# Fitting a minibinder to a Burkholderia transglycosylase

How can a small helical protein grip a surface that mixes charged groups with aromatic rings and aliphatic side chains? Burying nonpolar atoms is favorable, but polar groups stripped of water need new partners. This site on a Burkholderia transglycosylase SLT domain-containing protein poses that problem.

Target sequence: MPAGHYLSGKITMTESRNPRSAQHYPRPAPLQGWVAIDPAVVPPASQKALRDAIALEKQPATDYNDLLWIMAQQSSGVVNAQRPDSTARGLFQLLRAQYGLNPNGEKSFGIAVEEAQGGLRYIYGRYHSAYQARKFWERNRWY

Starting binder, 65 residues: QEKSSSERNKELWRRIFKQLIIELIEAIKEGRGEAIRELLRSVKAFMEDFSPEELEEILEDVKKQ

Backbone model:
């Protein structure tokens, strides 16, 4: 499991790939369900860091959109993102056990491209493709 | 003899999984509910990456911690 989600997934629904119906979505009573975060909210600097990390990790440039989508869900593109009560950290919300995936371990946090490299190592190491990681996230609301 | 890239990668993921279990145990002791939920999901998913024999070895290593 990836580190916890930057957002718990408790936001107003604005997107669906199926016909819209309350009975077709997981909707806890006090929460309206979840809505995927629009990748357009990711700051340009984090978008560039992601493109650079894809090249550095020698992964396909065509994976960018799926990786950006995951980054948006995990952190909204906030470098060094952190939450109380969780060790989840950075653009891809790695747990402490996973900090060693970063090029410089814990020291990579605060450096956008290095945080992205750690996230890619997690994604490709666990799921073998960005597409599969995104599909897992869409089904489970975590990765 | 140098280990292949695949074997080095497998060793990295074993260490990550072992550390996840250790952190889960700590979170349980400390009563950190959200951390427990996050760590359980990750441990469950990572268990699928290892054979029963590998899981037994990893759990034995955790017990020694």
């Amino acid at each position: 499991m990836p580190a916890g989600h930057y957002l718990s997934g408790k936001i107003t629904m604005t997107e669906s790939r199926n016909p819209r119906s309350a009975q077709h979505y997981p909707r806890p009573a006090p929460l309206q369900g979840w809505v995927a975060i629009d990748p357009a909210v990711v700051p340009p600097a984090s978008q560039k860091a992601l493109r650079d990390a894809i090249a550095l990790e020698k992964q396909p440039a065509t994976d960018y959109n799926d990786l950006l989508w995951i980054m948006a869900q995990q952190s909204s593109g906030v470098v060094n993102a952190q939450r109380p009560d969780s060790t989840a950290r950075g653009l891809f919300q790695l747990l402490r056990a996973q900090y060693g995936l970063n090029p410089n371990g814990e020291k990579s946090f605060g450096i956008a491209v290095e945080e992205a490299q750690g996230g890619l190592r997690y994604i490709y190491g666990r799921y073998h493709s960005a597409y599969q990681a995104r599909k897992f996230w869409e089904r489970n609301r975590w990765y | 003899q140098e280990k292949s890239s695949s074997e080095r990668n497998k060793e990295l993921w074993r260490r990550i999984f072992k550390q996840l279990i250790i952190e889960l145990i700590e979170a349980i002791k400390e009563g950190r509910g959200e951390a427990i939920r996050e760590l359980l999901r990750s441990v469950k998913a990572f268990m699928e990456d290892f054979s029963p024999e590998e899981l037994e070895e990893i759990l034995e290593d955790v017990k020694k911690q």

Every structure and binding outcome here is computed rather than measured.

On the binder's first helix, L12, W13 and I16 gather around target L101, with W13 also reaching target Y122, G125 and R126. Binder Q19, L20 and E23 meet target A97, while the second helix spans target R83, R126 and W142.

Residues belong to the binder unless marked as the target's. Each mutant is built on and compared with the baseline, the best design so far.

## 1. R37F and R41W

In helix 2, R37 has no lasting target contact, while R41 rests on target W142. Does this mutant gain or lose affinity?

Prediction: It likely loses a great deal. No reliable binding pose emerges, and neither substitution can be blamed alone.

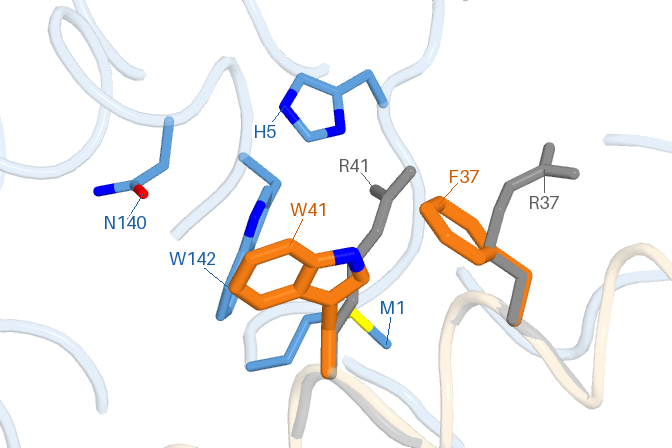
R37F and R41W overlaid on the baseline pose near target N140 and W142, with old side chains gray, new ones orange and target residues blue. These views use one predicted model apiece and draw its polar contacts as dashes; the discussion ignores those that don't recur across predictions.

## 2. A35K

A35, in helix 2, grazes target D85. Would lysine raise or lower binding?

Prediction: Lower it, most likely. K35 lands near target R96, the pose shifts, and E23 loses its packing on target R96 and A97. Repulsion between positive charges is a plausible cause.

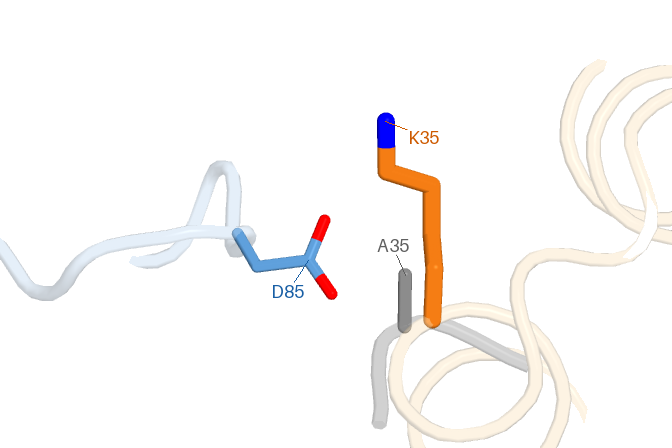
A35K beside target D85.

## 3. E23K and E38R

E23, in helix 1, packs against target R96 and A97 and hydrogen-bonds to the latter's backbone. E38, in helix 2, forms a salt bridge with target R83 and a hydrogen bond with target S86. Is binding tighter or looser?

Prediction: Far looser, with no convincing pose. Both substitutions put positive charge near target arginines, so either could contribute.

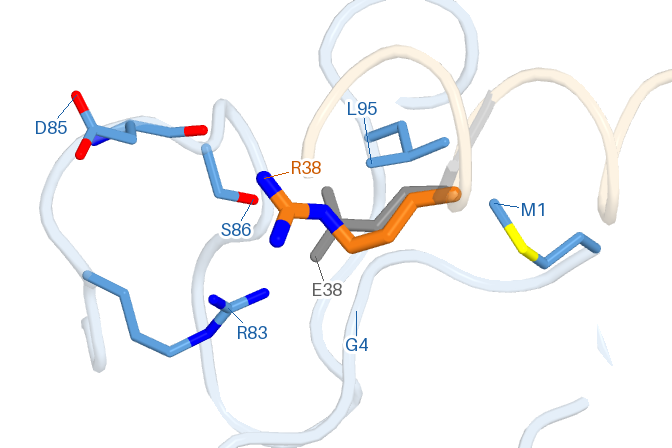
E38R overlaid on the baseline pose near target R83 and S86.

## 4. E23L and E38D

Leucine replaces the acid beside target R96 and A97, and aspartate shortens the one facing target R83. Is this a better binder?

Prediction: No, a much poorer one, without a dependable pose. Keeping the charge at 38 is not enough in this combination.

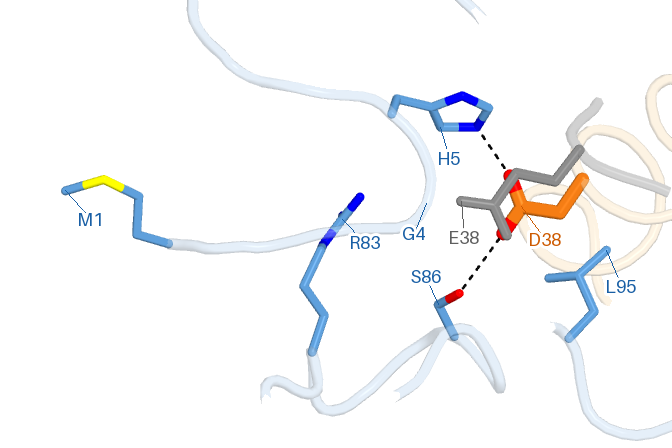
E38D near target R83 and S86.

## 5. E23V

Here only E23, against target R96 and A97, changes. Is the mutant a weaker or stronger partner?

Prediction: Much weaker, it appears, with no settled pose. Valine probably lacks the reach and negative charge that suit this spot.

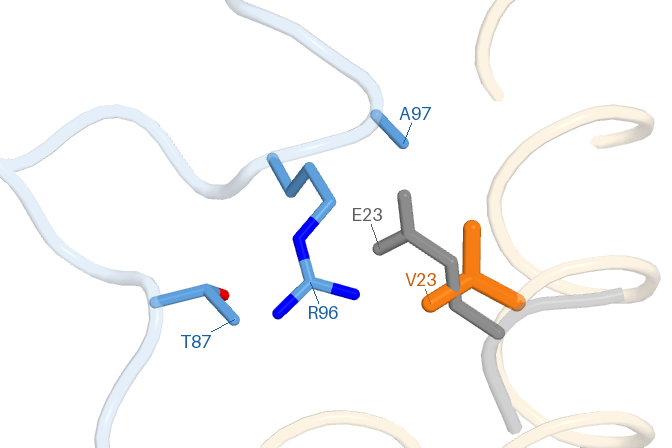
E23V near target T87, R96 and A97.

## 6. A35M

A35 offers only a methyl group near target D85. Does methionine gain or lose affinity?

Prediction: It likely gains, and A35M joins the baseline. M35 lies against target S86, suggesting that a long, neutral side chain adds packing without lysine's repulsion.

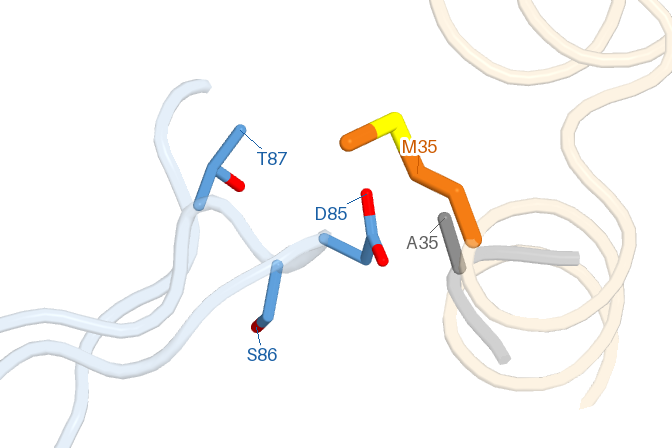
A35M near target D85, S86 and T87.

## 7. L20Y

L20, in helix 1, sits against target A97. Would tyrosine raise or lower binding?

Prediction: Lower it, most likely. Y20 touches target L95, A97 and Q98, hydrogen-bonding to the last. However, W13 loses target L101 and R126, and M35 loses target S86. The bulky ring seems to disturb the fit elsewhere.

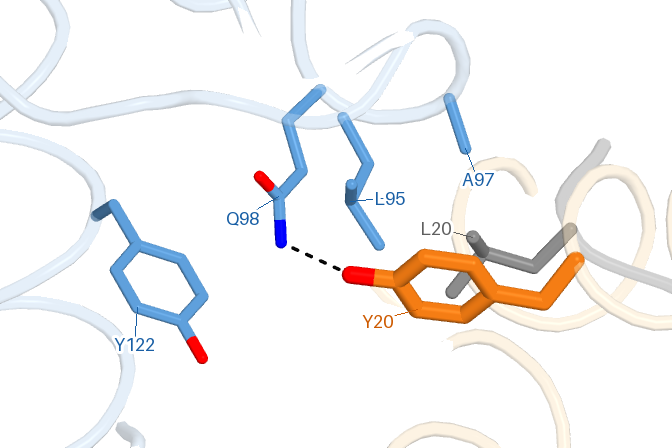
L20Y among target L95, A97, Q98 and Y122.

## 8. Q19V

Q19, in helix 1, also leans on target A97. Does valine make binding tighter or looser?

Prediction: Looser. V19 keeps that contact and E23 gains a salt bridge to target R96, so the contacts do not explain the decline. Valine's low helix propensity may matter.

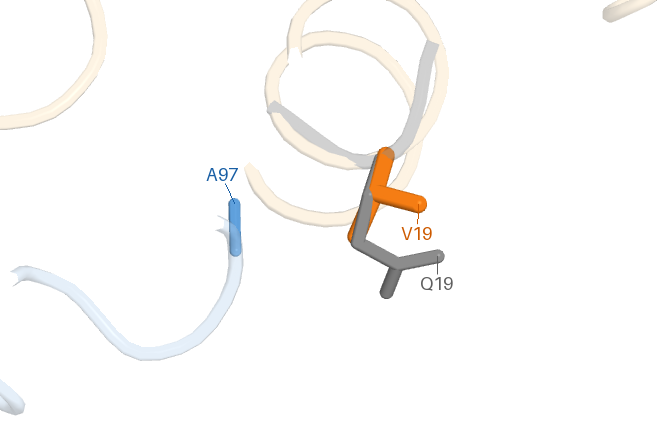
Q19V beside target A97.

## 9. E23R and F46N

In this baseline E23 rests against target R96, and F46, in helix 2, against target Y122 and R126. Is the mutant a better binder?

Prediction: No, a far poorer one that cannot be placed reliably. Charge repulsion, lost aromatic packing or both could be responsible.

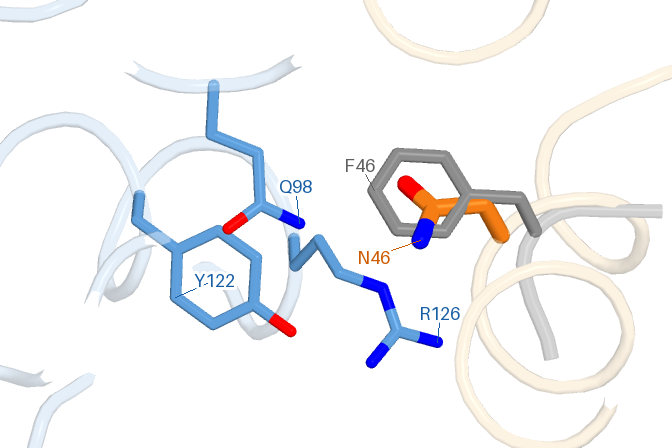
F46N overlaid on the baseline pose near target Q98, Y122 and R126.

## 10. Q19L and E38S

Q19 touches target A97, while E38 bonds with target R83 and S86. Is this partner weaker or stronger?

Prediction: Much weaker, it appears. L19 still meets target A97, but S38 holds no steady contact. That points toward the lost glutamate, though Q19L may contribute.

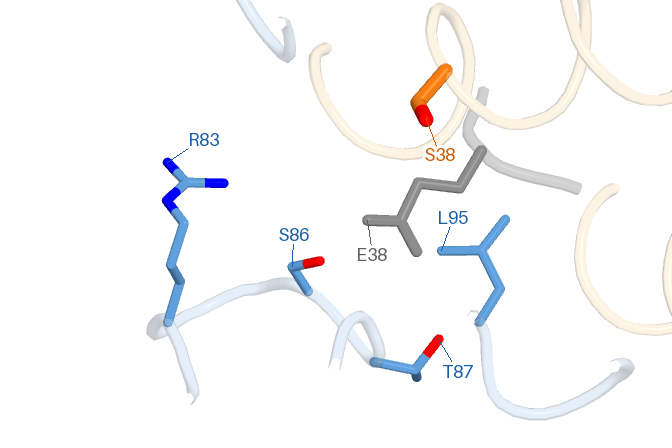
E38S near target R83 and S86.

## 11. E23K and E34T

E23 contacts target R96, while E34, in helix 2, now only brushes target R83 and D85. Is affinity gained or lost?

Prediction: Likely lost, by a wide margin, and no trustworthy pose remains. Lysine may repel target R96, although its effect is not separated from E34T's.

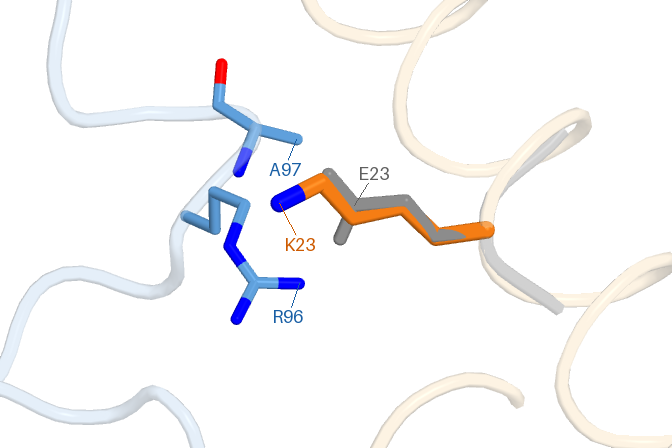
E23K overlaid on the baseline pose near target R96 and A97.

## 12. M35G and F46Y

M35 packs against target S86, and F46 against target Y122 and R126. Would these substitutions raise or lower binding?

Prediction: Lower it, most likely. G35 scarcely reaches target D85. Y46 keeps target R126 and hydrogen-bonds to target Q98, but leaves target Y122. Lost packing at either position may outweigh the new bond.

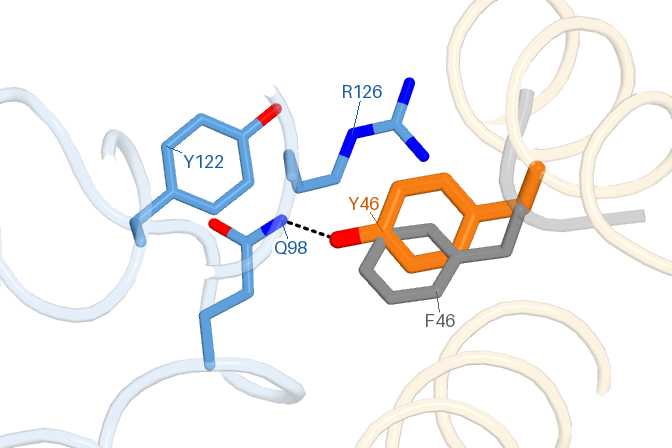
F46Y near target Q98, Y122 and R126.

## 13. E23L

Leucine alone replaces the glutamate beside target R96. Is binding tighter or looser?

Prediction: Far looser, with no credible pose. Leucine suits helices yet fails as valine does, suggesting that the carboxylate itself matters.

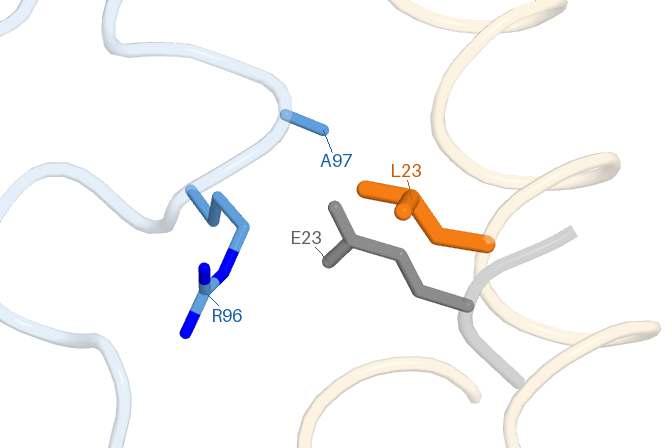
E23L near target R96 and A97.

## 14. R32K

R32, in the loop between the helices, forms a salt bridge with target D85. Does lysine make a better binder?

Prediction: No, they are about on par, and the baseline keeps R32. K32 makes no persistent contact, so this bridge probably contributes little.

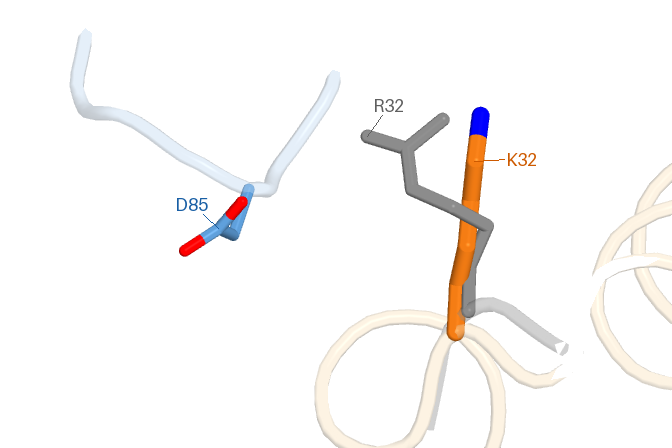
R32K near target D85.

## 15. E34D and F46K

E34 skims target R83 and D85, and F46 lies against target Y122 and R126. Is this partner weaker or stronger?

Prediction: Much weaker, it appears, with no clear pose. Trading a ring for a positive charge beside target R126 is a plausible cause, though E34D may share the blame.

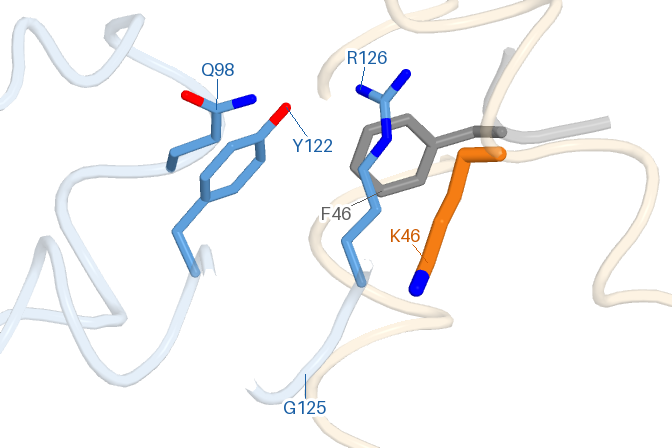
F46K near target Y122, G125 and R126.

## 16. Q19R

Q19 rests on target A97. Does arginine gain or lose affinity?

Prediction: Likely neither, and the baseline keeps Q19. R19 maintains the contact. Like glutamine and unlike valine, it has a flexible stem and polar tip, which may suit this position.

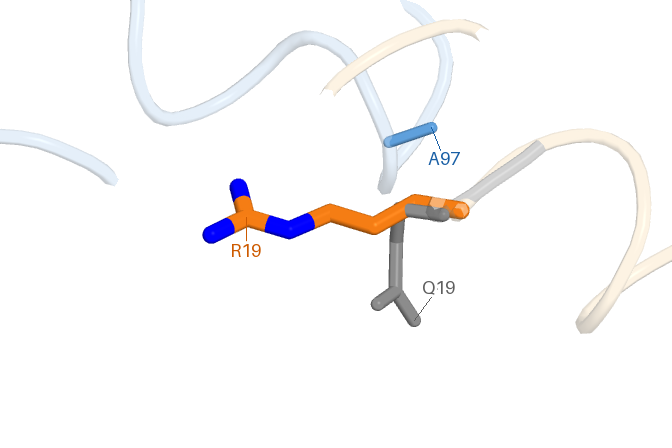
Q19R beside target A97.

## 17. I16L

I16, in helix 1, touches target A97 and L101. Would its isomer raise or lower binding?

Prediction: Lower it, most likely. L16 retains only target L101, which W13 stops touching. The position of the side chain's branch apparently matters within this cluster.

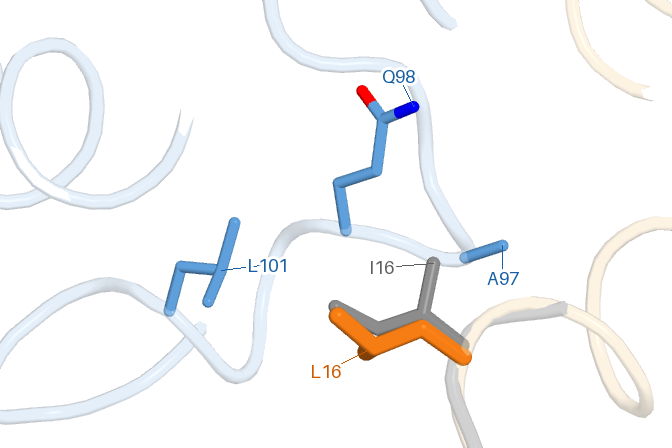
I16L near target A97, Q98 and L101.

## 18. E38L and R41F

E38 bonds with target R83 and S86, and R41 lies on target W142. Do nonpolar replacements make binding tighter or looser?

Prediction: Far looser, leaving the pose uncertain. Leucine cannot make glutamate's polar bonds, and phenylalanine may forfeit a cation–π attraction to the tryptophan. Either loss could matter.

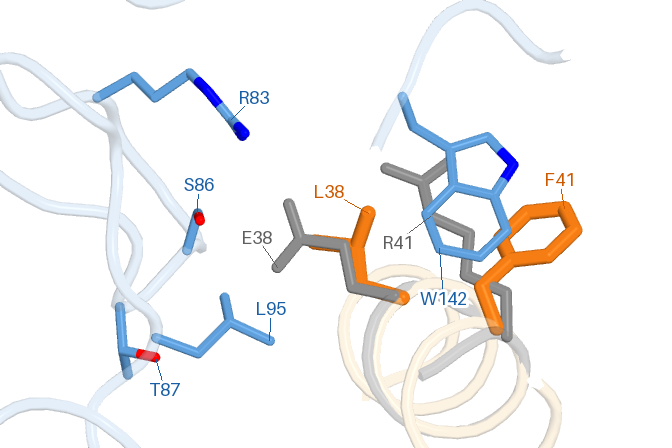
E38L and R41F overlaid on the baseline pose near target R83, S86 and W142.

## 19. K3P and A45N

K3, in the N-terminal loop, has no regular target contact. A45, in helix 2, touches target W142 and hydrogen-bonds through its backbone to target R126. Is the mutant a better binder?

Prediction: Yes, and both substitutions join the baseline. N45 keeps those contacts and adds a hydrogen bond to target Y127, while P3 remains unengaged. The new bond may explain the gain, but neither substitution is tested alone.

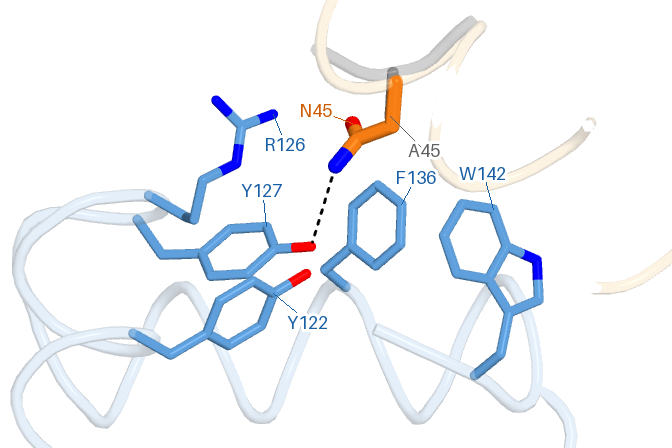
A45N near target R126, Y127 and W142.

## What this target wants

The best design carries K3P, A35M and A45N. It is predicted to bind far better than the start, with a confidently modelled interface.

Final sequence: QEPSSSERNKELWRRIFKQLIIELIEAIKEGRGEMIRELLRSVKNFMEDFSPEELEEILEDVKKQ

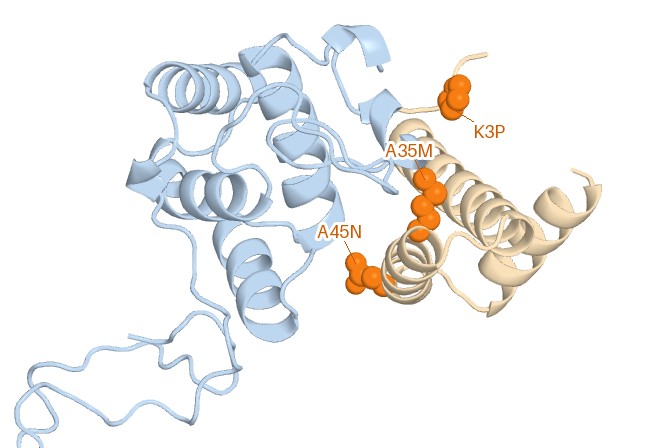
The final complex, with the target pale blue, the binder pale orange and the substituted side chains as orange spheres.

The predictions favor glutamate at binder position 23, beside target R96, and at 38, facing target R83 and S86. Every mutant replacing either fares far worse, although only 23 is changed alone.

They also favor closely fitted nonpolar side chains: L12, W13, I16 and L20 around target A97 and L101, and F46 against target Y122 and R126. Long, neutral methionine suits position 35. Arginine at 41 and hydrogen-bonding asparagine at 45 appear to suit target W142 and Y127 respectively, though their support, like that for F46, comes from paired substitutions. Positions 19 and 32 tolerate the long, basic alternatives tried.

The predictions argue against positive charge at 23 or 35 near target R96, valine at 19, and reshaping 16 or 20 in ways that cost W13 its packing.